Student: The target is cytochrome c from Echinicola: MIKAALTTVLVFTYLGWGAISLPPQDDLKASIKRGEEVYKDFCITCHMPDGKGVEGTFPPLAGADFLLEKRKESIHAIKYGLSGKISVNGQTYNNTMTNLRLYDDEVADVMNYILNTWGNKSTKKVTEKEVKNIEEGKPTAK

The starting minibinder is: DDDDHRLRRLLRRLRVLYDVAQMMNLDGNQQMREALRLMERIMQRGHHDAAEFALEQFQQVLIAIQSGDSDDDDDDIEDFLEILRELDR

Here is the predicted structure of the unmutated complex.
């Protein structure tokens, strides 16, 4: 994965003299691989290796309706932490997920891993830009 | 640089494991407190491979306790502590 990303950078510089182009776009598979390491480093002790969490304490990620249906809220939870009552697959959880102090690229990568592991499937890549655009505050006044 | 970045990541991982241990009420456990002191010394020595191995062992003990597969949490914590003592030598 890392070697493939480096090779891709070299190929992109080879493609054109007249195009000082945007940095190479990272692909979903590379993001998932990096996200696996982020999950192992920061998430696994609560959500467990199988993504099933701890019943009544830490919600599942595997097959989780919250994750799969509430993309922005899931990104926000990883980026800023989460407290208060939520429902996941019909079960109520009222614990605290601390702010893990992840960088925006780490949040994007771990989201792509979570969304594509344990039978979860999502082809819409989470990008660092999408994560950057998720703000901490409450929804703005209308 | 790479070494500074790796150390900062190791410290961020350790912070999460401290928070998890506190949520599990292990912060009052004497063996766990001694293990955390040893973790800090291992980190300060700058031997990143040893620090990473220690963090992996910390994760494994917390996972074992959380999953309920452990027969005796105190025995698992003592095994973790002994690993840290060996790394600290």
């Amino acid at each position: 994965m890392i070697k493939a990303a480096l090779t891709t950078v070299l190929v992109f510089t080879y493609l054109g003299w007249g195009a000082i182009s945007l940095p190479p776009q990272d692909d979903l598979k590379a993001s998932i691989k990096r996200g696996e390491e982020v999950y192992k480093d920061f998430c696994i002790t609560c959500h467990m290796p199988d993504g099933k969490g701890v019943e009544g304490t830490f919600p599942p990620l595997a097959g989780a309706d919250f994750l799969l249906e509430k993309r922005k809220e899931s990104i926000h939870a990883i980026k800023y932490g989460l407290s208060g009552k939520i429902s996941v697959n019909g079960q109520t959880y009222n614990n605290t997920m601390t702010n893990l102090r992840l960088y925006d690229d780490e949040v994007a990568d771990v989201m792509n891993y979570i969304l594509n592991t344990w039978g979860n499937k999502s082809t819409k890549k989470v990008t660092e830009k999408e994560v950057k655009n998720i703000e901490e505050g409450k929804p703005t006044a209308k | 640089d790479d070494d500074d970045h790796r150390l900062r990541r190791l410290l961020r991982r350790l912070r999460v494991l401290y928070d998890v241990a506190q949520m599990m009420n292990l912060d009052g456990n004497q063996q766990m407190r001694e293990a955390l002191r040893l973790m800090e010394r291992i980190m300060q020595r700058g031997h990143h491979d040893a620090a990473e191995f220690a963090l992996e062992q910390f994760q494994q003990v917390l996972i074992a306790i959380q999953s309920g597969d452990s027969d005796d949490d105190d025995d698992d914590i003592e095994d973790f502590l002994e690993i840290l003592r060996e790394l600290d030598r």

Tutor: All structures and binding outcomes here come from computation, not experiment.

Student: What does R15Q/I63E do?

Tutor: The binder's Arg15 sits near the target's like-charged Arg101, and its Ile63 rests on the target's Ile44, Thr45 and Pro49. The modelled interface deteriorates. Gln15 meets Arg101, but Glu63 keeps only Thr45. A charge probably suits that largely nonpolar patch poorly, so the starting design remains the baseline.

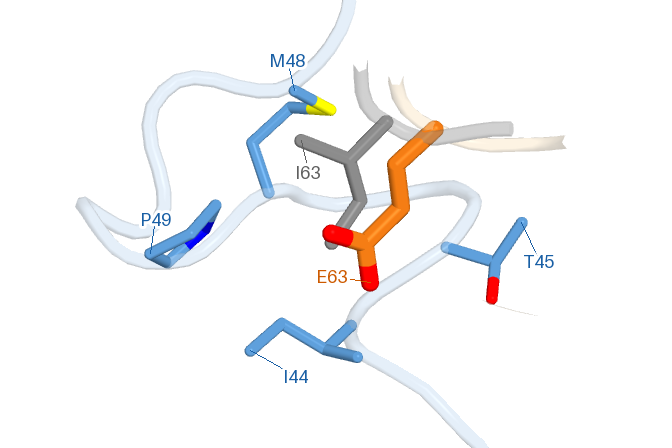
I63E beside target Ile44, Thr45, Met48 and Pro49, with the old side chain gray, the new one orange and target residues blue. Each close-up shows one of several predicted models, with close polar atoms joined by dashes; the text goes by what most predictions agree on, which may be fewer bonds.

Student: And R12A/D19E?

Tutor: Arg12 lies against the target's Phe42 and Tyr103 and forms a salt bridge with Glu106, while Asp19 grazes Thr98. Predicted binding is essentially unchanged, so neither mutation is kept. Ala12 retains only Phe42, and Glu19 hydrogen-bonds to Thr98. Either the arginine is dispensable or the new bond compensates.

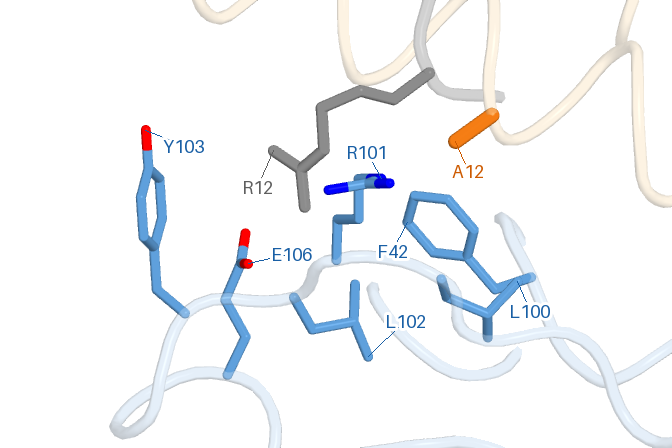
R12A near target Phe42, Tyr103 and Glu106.

Student: What about R12H/V16I/Q59H?

Tutor: Besides Arg12, this replaces Val16, which touches the target's Phe42 and Leu100, and Gln59, which touches Thr45 and hydrogen-bonds to the Lys40 backbone. The variant ranks far worse. It has no reliable docked arrangement, so contacts cannot explain the result.

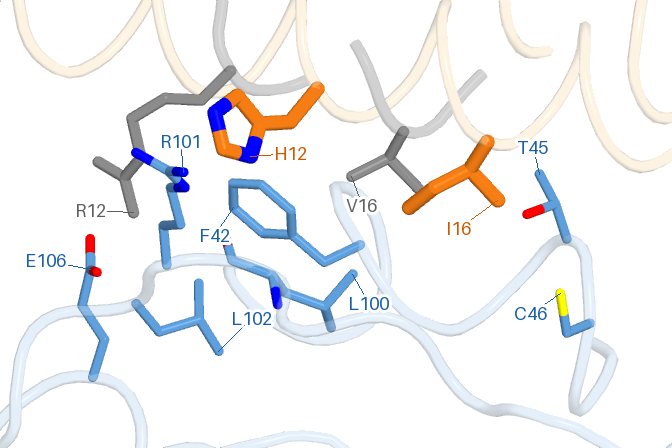
R12H/V16I near target Phe42, Leu100 and Glu106.

Student: How does R13N/D19Q/Q66K fare?

Tutor: Arg13 pairs with the target's Asp41 and leans on Phe42, and Asp19 skims Thr98. Gln66 bonds to the Thr45 backbone and touches Met48 and Val54. The mutations are predicted to diminish binding sharply. Gln19 bonds to Thr98 and Asn13 to the Asp41 backbone, but the salt bridge goes. Lys66 loses its backbone bond and brings charge beside Met48 and Phe58. Either loss could matter.

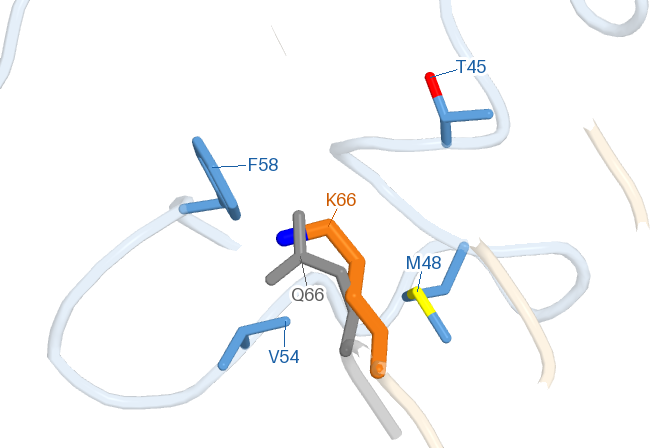
Q66K among target Thr45, Met48, Val54 and Phe58.

Student: What happens with V16H/Q59S?

Tutor: Val16 contacts the target's Phe42 and Leu100, and Gln59 the Lys40 backbone and Thr45. The modelled interface improves, making this the baseline. His16 stays against Phe42 and also hydrogen-bonds to its backbone, while Ser59 only brushes Ile44 and Thr45. A ring offering both packing and a polar bond may explain the gain, though the smaller serine could contribute.

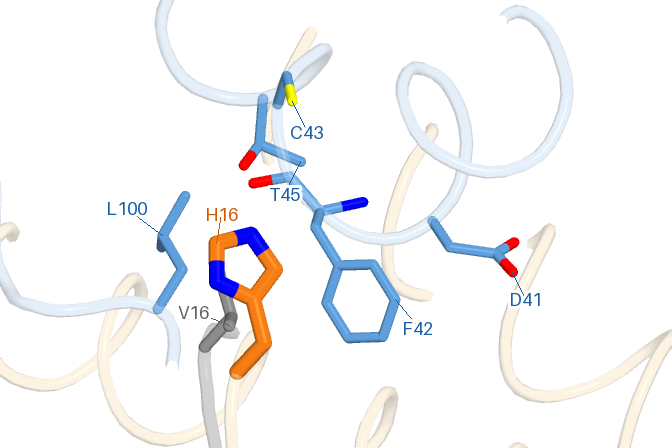
V16H beside target Phe42 and Leu100.

Student: On that baseline, what does R13Q/I63L do?

Tutor: Arg13 has its salt bridge to the target's Asp41, and Ile63 covers Ile44, Thr45 and Pro49. This variant is less likely to bind, by the model. Gln13 still touches Asp41 and Phe42 without the charge pairing. Leu63 shifts to Met48 and Pro49, and the binder's Leu62 loses Thr45. Shape may matter at 63 as well as hydrophobicity.

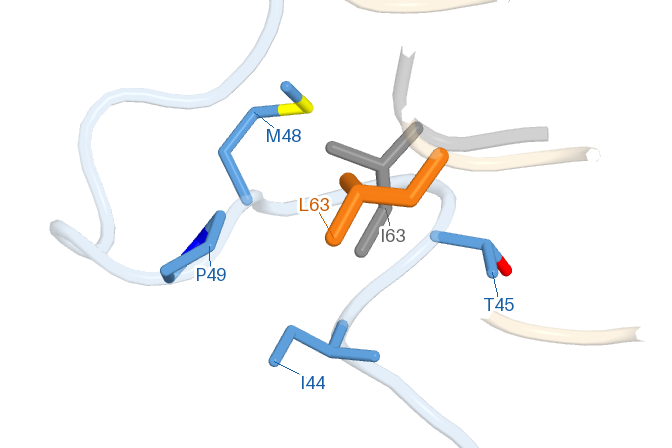
I63L near target Ile44, Thr45, Met48 and Pro49.

Student: And V20L/S67D?

Tutor: Val20 lightly touches the target's Thr45 and Cys46, and Ser67 its Met48. The pair is computed to be unfavorable. Both new side chains make fuller contact with those partners, yet the binder's Leu62 again loses Thr45. Leucine may crowd the site, or Asp67 may be repelled by the target's nearby Asp50.

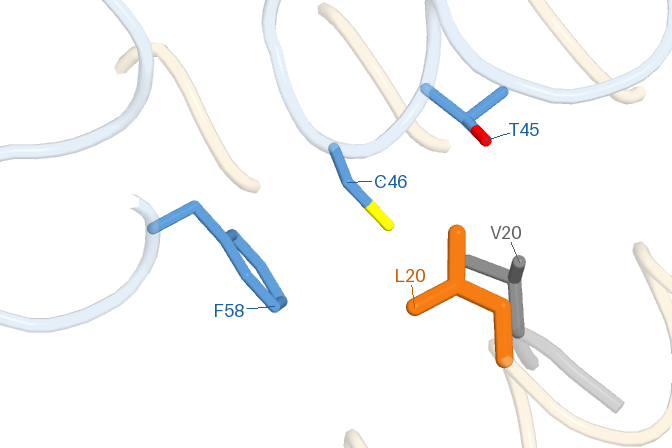
V20L beside target Thr45, Cys46 and Phe58.

Student: What comes of R9H/S67F?

Tutor: Arg9 forms salt bridges with the target's Asp41 and Glu106, and Ser67 grazes Met48. The variant ranks worse. His9 hydrogen-bonds to Asp41 and touches Phe42, while Phe67 rests on Met48. These probably cannot replace a long cation spanning the acidic residues.

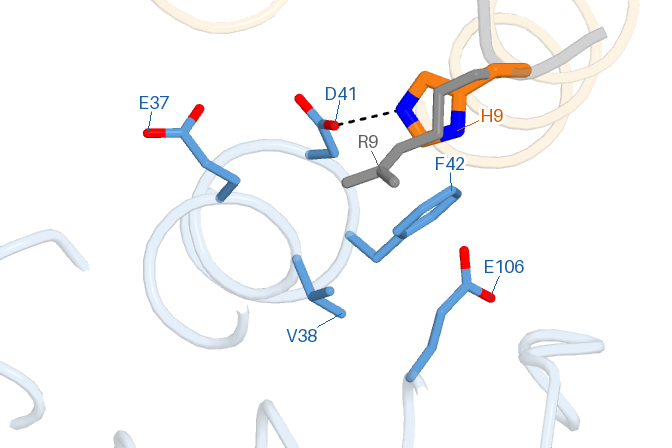
R9H near target Asp41, Phe42 and Glu106.

Student: How about M23Q/Q66L?

Tutor: In this baseline, Met23 only skims the target's Cys46 and Phe58, and Gln66 skims Thr45, Met48, Val54 and Phe58. The modelled interface holds level, and the baseline stays. Gln23 hydrogen-bonds to the target's Asn95 and the Thr96 backbone, while Leu66 remains loosely engaged. New hydrogen bonds need not bring a net gain.

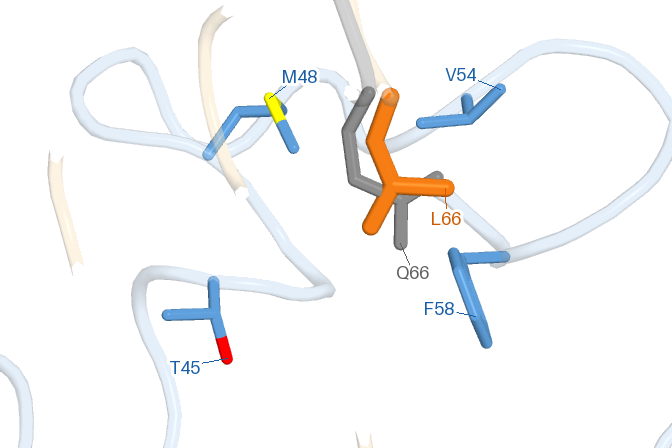
Q66L among target Thr45, Met48, Val54 and Phe58.

Student: What does E56D/S67R do?

Tutor: Glu56 has no lasting partner on the target, and Ser67 just reaches Met48. Together the mutations are predicted to boost binding, and both join the baseline. Asp56 forms a salt bridge with the target's Lys40, and Arg67 lies against Met48, near Asp50. Better charge matching is a plausible reason, though neither mutation is tested alone.

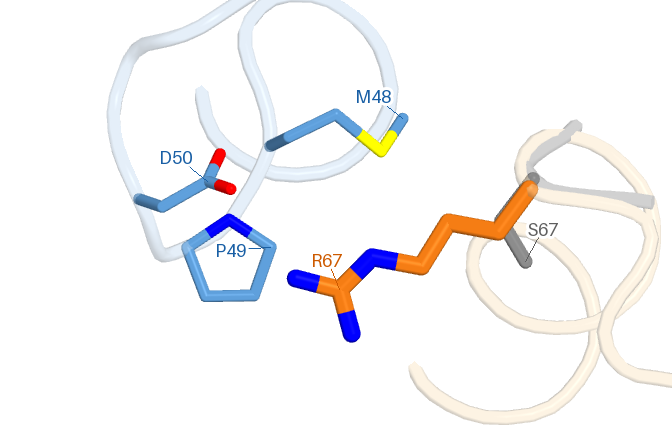
S67R beside target Met48, Pro49 and Asp50.

Student: And R12M/R13K/R67Q?

Tutor: Arg12 contacts the target's Phe42, Tyr103 and Glu106, Arg13 pairs with Asp41 close to Lys40, and Arg67 touches Met48. The variant ranks about the same and is not kept. Met12 touches Phe42 and Leu102, while Lys13 retains Asp41 and Gln67 retains Met48. The binder's Arg8 gains hydrogen bonds to Tyr103 and the Arg101 backbone, perhaps offsetting the lost salt bridges at binder positions 12 and 56.

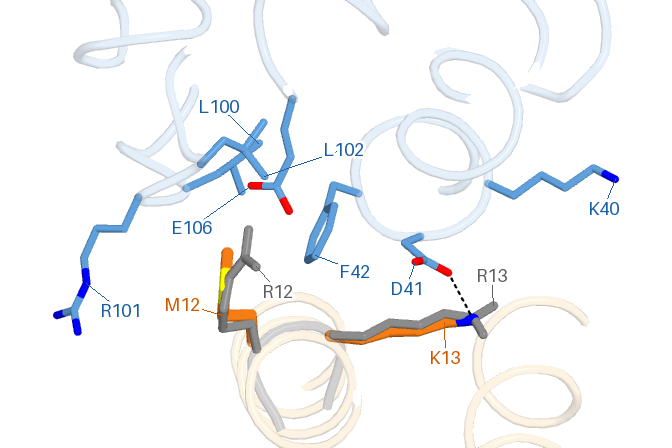
R12M/R13K near target Asp41, Phe42, Leu102 and Glu106.

Student: What is the result of H16L/L36M/A51I?

Tutor: His16 touches the target's Phe42 and bonds to its backbone, whereas Leu36 and Ala51 make no regular target contact. The modelled interface deteriorates. Leu16 still meets Phe42 but cannot make that bond, and Met36 and Ile51 stay off the interface. This supports a role for histidine's polar ring, although effects on the binder's fold remain possible.

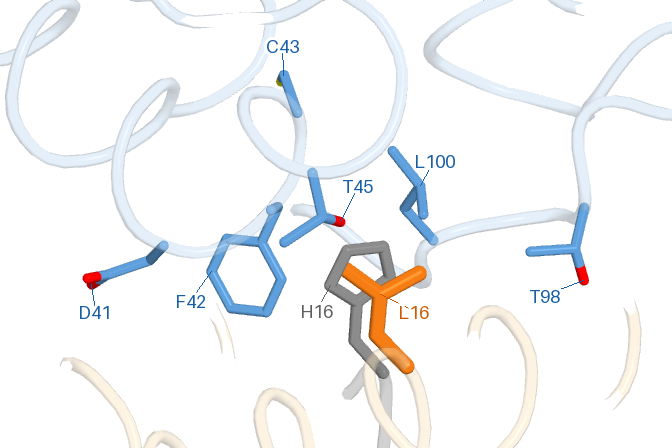
H16L beside target Phe42 and Leu100.

Student: What about R12K/R13K?

Tutor: Arg12 pairs with the target's Glu106 and touches Phe42 and Tyr103, while Arg13 pairs with Asp41. By the model, binding becomes less likely. Both lysines keep those salt bridges, but Lys12 trades Tyr103 for Arg101. The binder's Asp56 also loses Lys40, and its Gln66 loses Met48. Preserving charge may not preserve the wider fit.

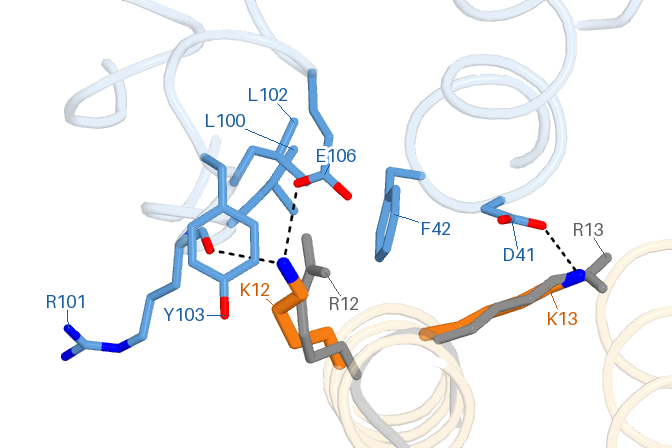
R12K/R13K near target Asp41, Phe42, Arg101 and Glu106.

Student: And I63F/Q66H?

Tutor: Ile63 sits on the target's Ile44, Thr45 and Pro49, and Gln66 on Met48. The combination is computed to be strongly unfavorable. His66 reaches Met48, Val54 and Phe58, while Phe63 moves to Met48 and Pro49, as leucine does. Every replacement at 63 loses Ile44, suggesting isoleucine fits particularly well, though each comes with another mutation.

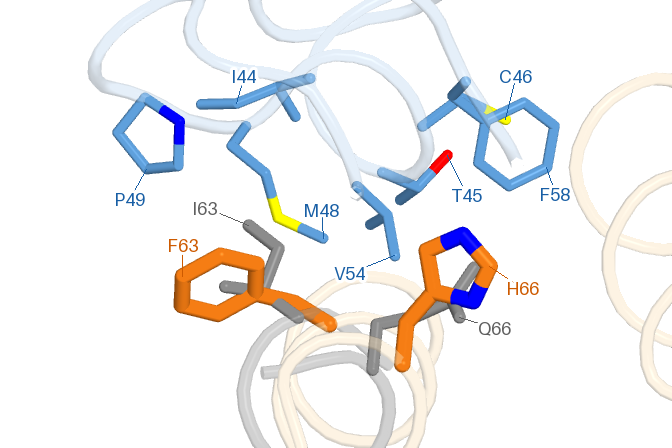
I63F/Q66H among target Ile44, Thr45, Met48, Pro49 and Phe58.

Student: How does V20I/M23Q/D76L fare?

Tutor: Val20 brushes the target's Thr45, Met23 now rests on Phe58, and Asp76 has no stable target partner. The variant ranks better and becomes the baseline. Ile20 lightly touches Thr45 and Cys46, Gln23 grazes Thr98, and Leu76 stays off the interface. The binder's Gln66 shifts from Met48 to Phe58. These modest changes do not clearly explain the gain.

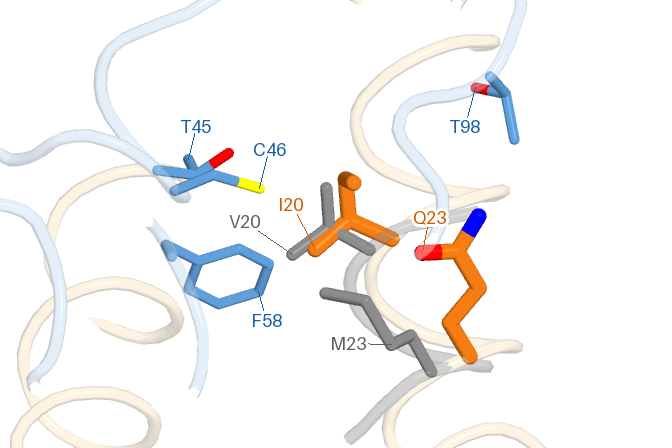
M23Q/V20I near target Thr45, Cys46, Phe58 and Thr98.

Student: What does R15E/A51I do?

Tutor: Neither Arg15 nor Ala51 consistently touches the target here. Predicted binding hardly moves, so the baseline stands. Ile51 makes no contact, while Glu15 gains a salt bridge with the target's Arg101. An ion pair at the edge may barely repay the cost of shedding water.

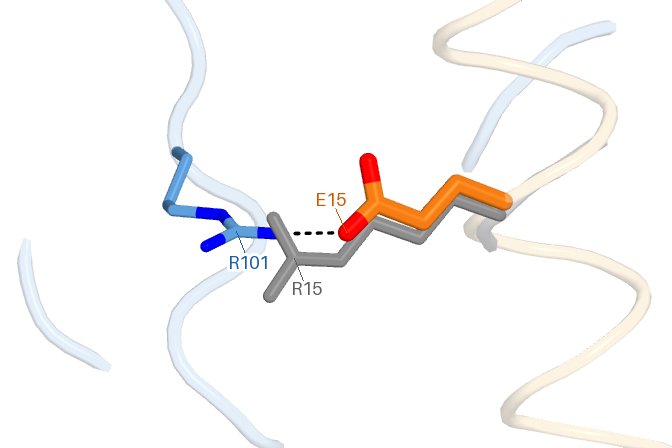
R15E beside target Arg101.

Student: What about R13K/D56T?

Tutor: Arg13 pairs with the target's Asp41 near Lys40, which Asp56 now only grazes. The modelled interface deteriorates markedly. Lys13 keeps Asp41, but Thr56 has no partner, and the binder's Glu52 loses its salt bridge to Lys40. Binder Arg9 and Leu62 also lose Phe42 and Thr45, respectively. Since R13K also appears in a neutral variant, weakened pairing around Lys40 is a reasonable suspect.

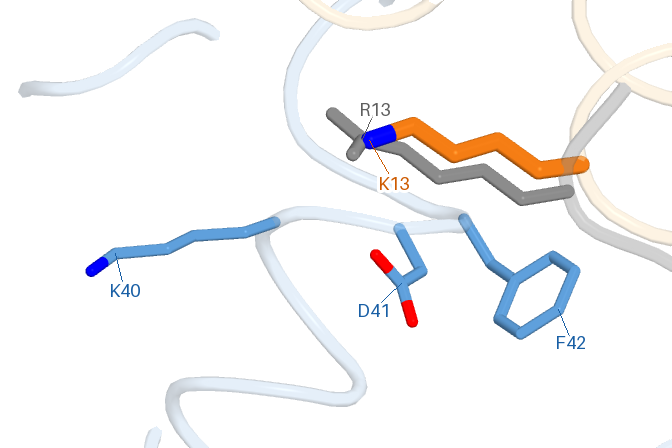
R13K near target Lys40, Asp41 and Phe42.

Student: And D56E/R67N?

Tutor: Asp56 skims the target's Lys40, while Arg67 lies on Met48 and now pairs with Asp50. This variant is much less likely to bind, by the model. Glu56 finds no steady partner, and Asn67 loses Asp50 and only brushes Met48. Side-chain length may matter at both positions, as the longer glutamine at 67 is tolerated in an earlier variant.

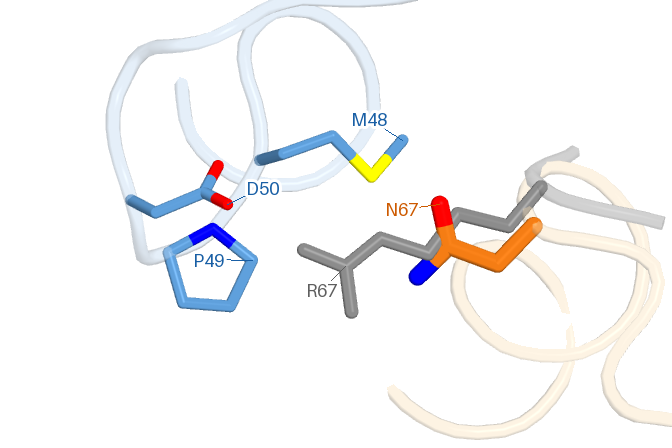
R67N beside target Met48, Pro49 and Asp50.

Student: Which design comes out best overall?

Tutor: The one carrying V16H/V20I/M23Q/E56D/Q59S/S67R/D76L, which ranks far better than the start and has a confidently predicted interface: DDDDHRLRRLLRRLRHLYDIAQQMNLDGNQQMREALRLMERIMQRGHHDAAEFALDQFSQVLIAIQRGDSDDDDDLIEDFLEILRELDR

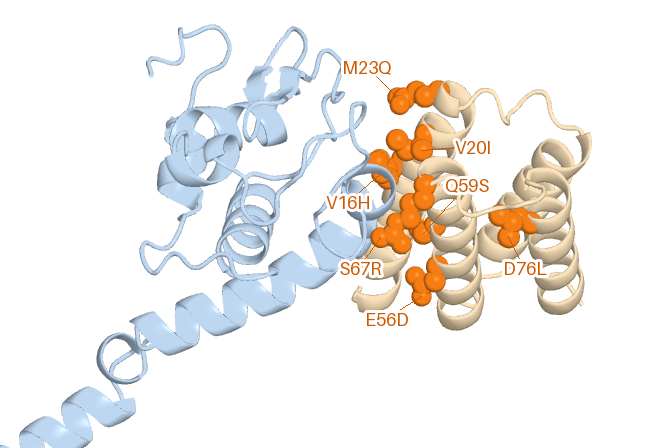
The final complex, with the target pale blue, the binder pale orange and side chains that differ from the start as orange spheres.

Student: So what does this target want from a binder?

Tutor: The predictions favor a nonpolar center flanked by matched charges. On the binder's first helix, they favor arginines at 9 and 13 for the target's Asp41, with Arg9 also reaching Glu106. His16 supplies packing and a backbone hydrogen bond at the target's Phe42. Arg12 engages Phe42, Tyr103 and Glu106, but appears more replaceable.

On the third helix, they favor Leu62 and Ile63 against the target's Thr45, with Ile63 extending to Ile44 and Pro49. They also favor Glu52 and the short, acidic Asp56 near the target's Lys40, a neutral residue at 66 by Phe58, and a long side chain at 67, such as arginine spanning Met48 and Asp50.

They disfavor replacing Ile63, removing the positive charge at 9 or 13, putting lysine or histidine at 66, and using aspartate, asparagine or phenylalanine at 67. Every variant combines mutations, so these preferences for individual positions remain inferences.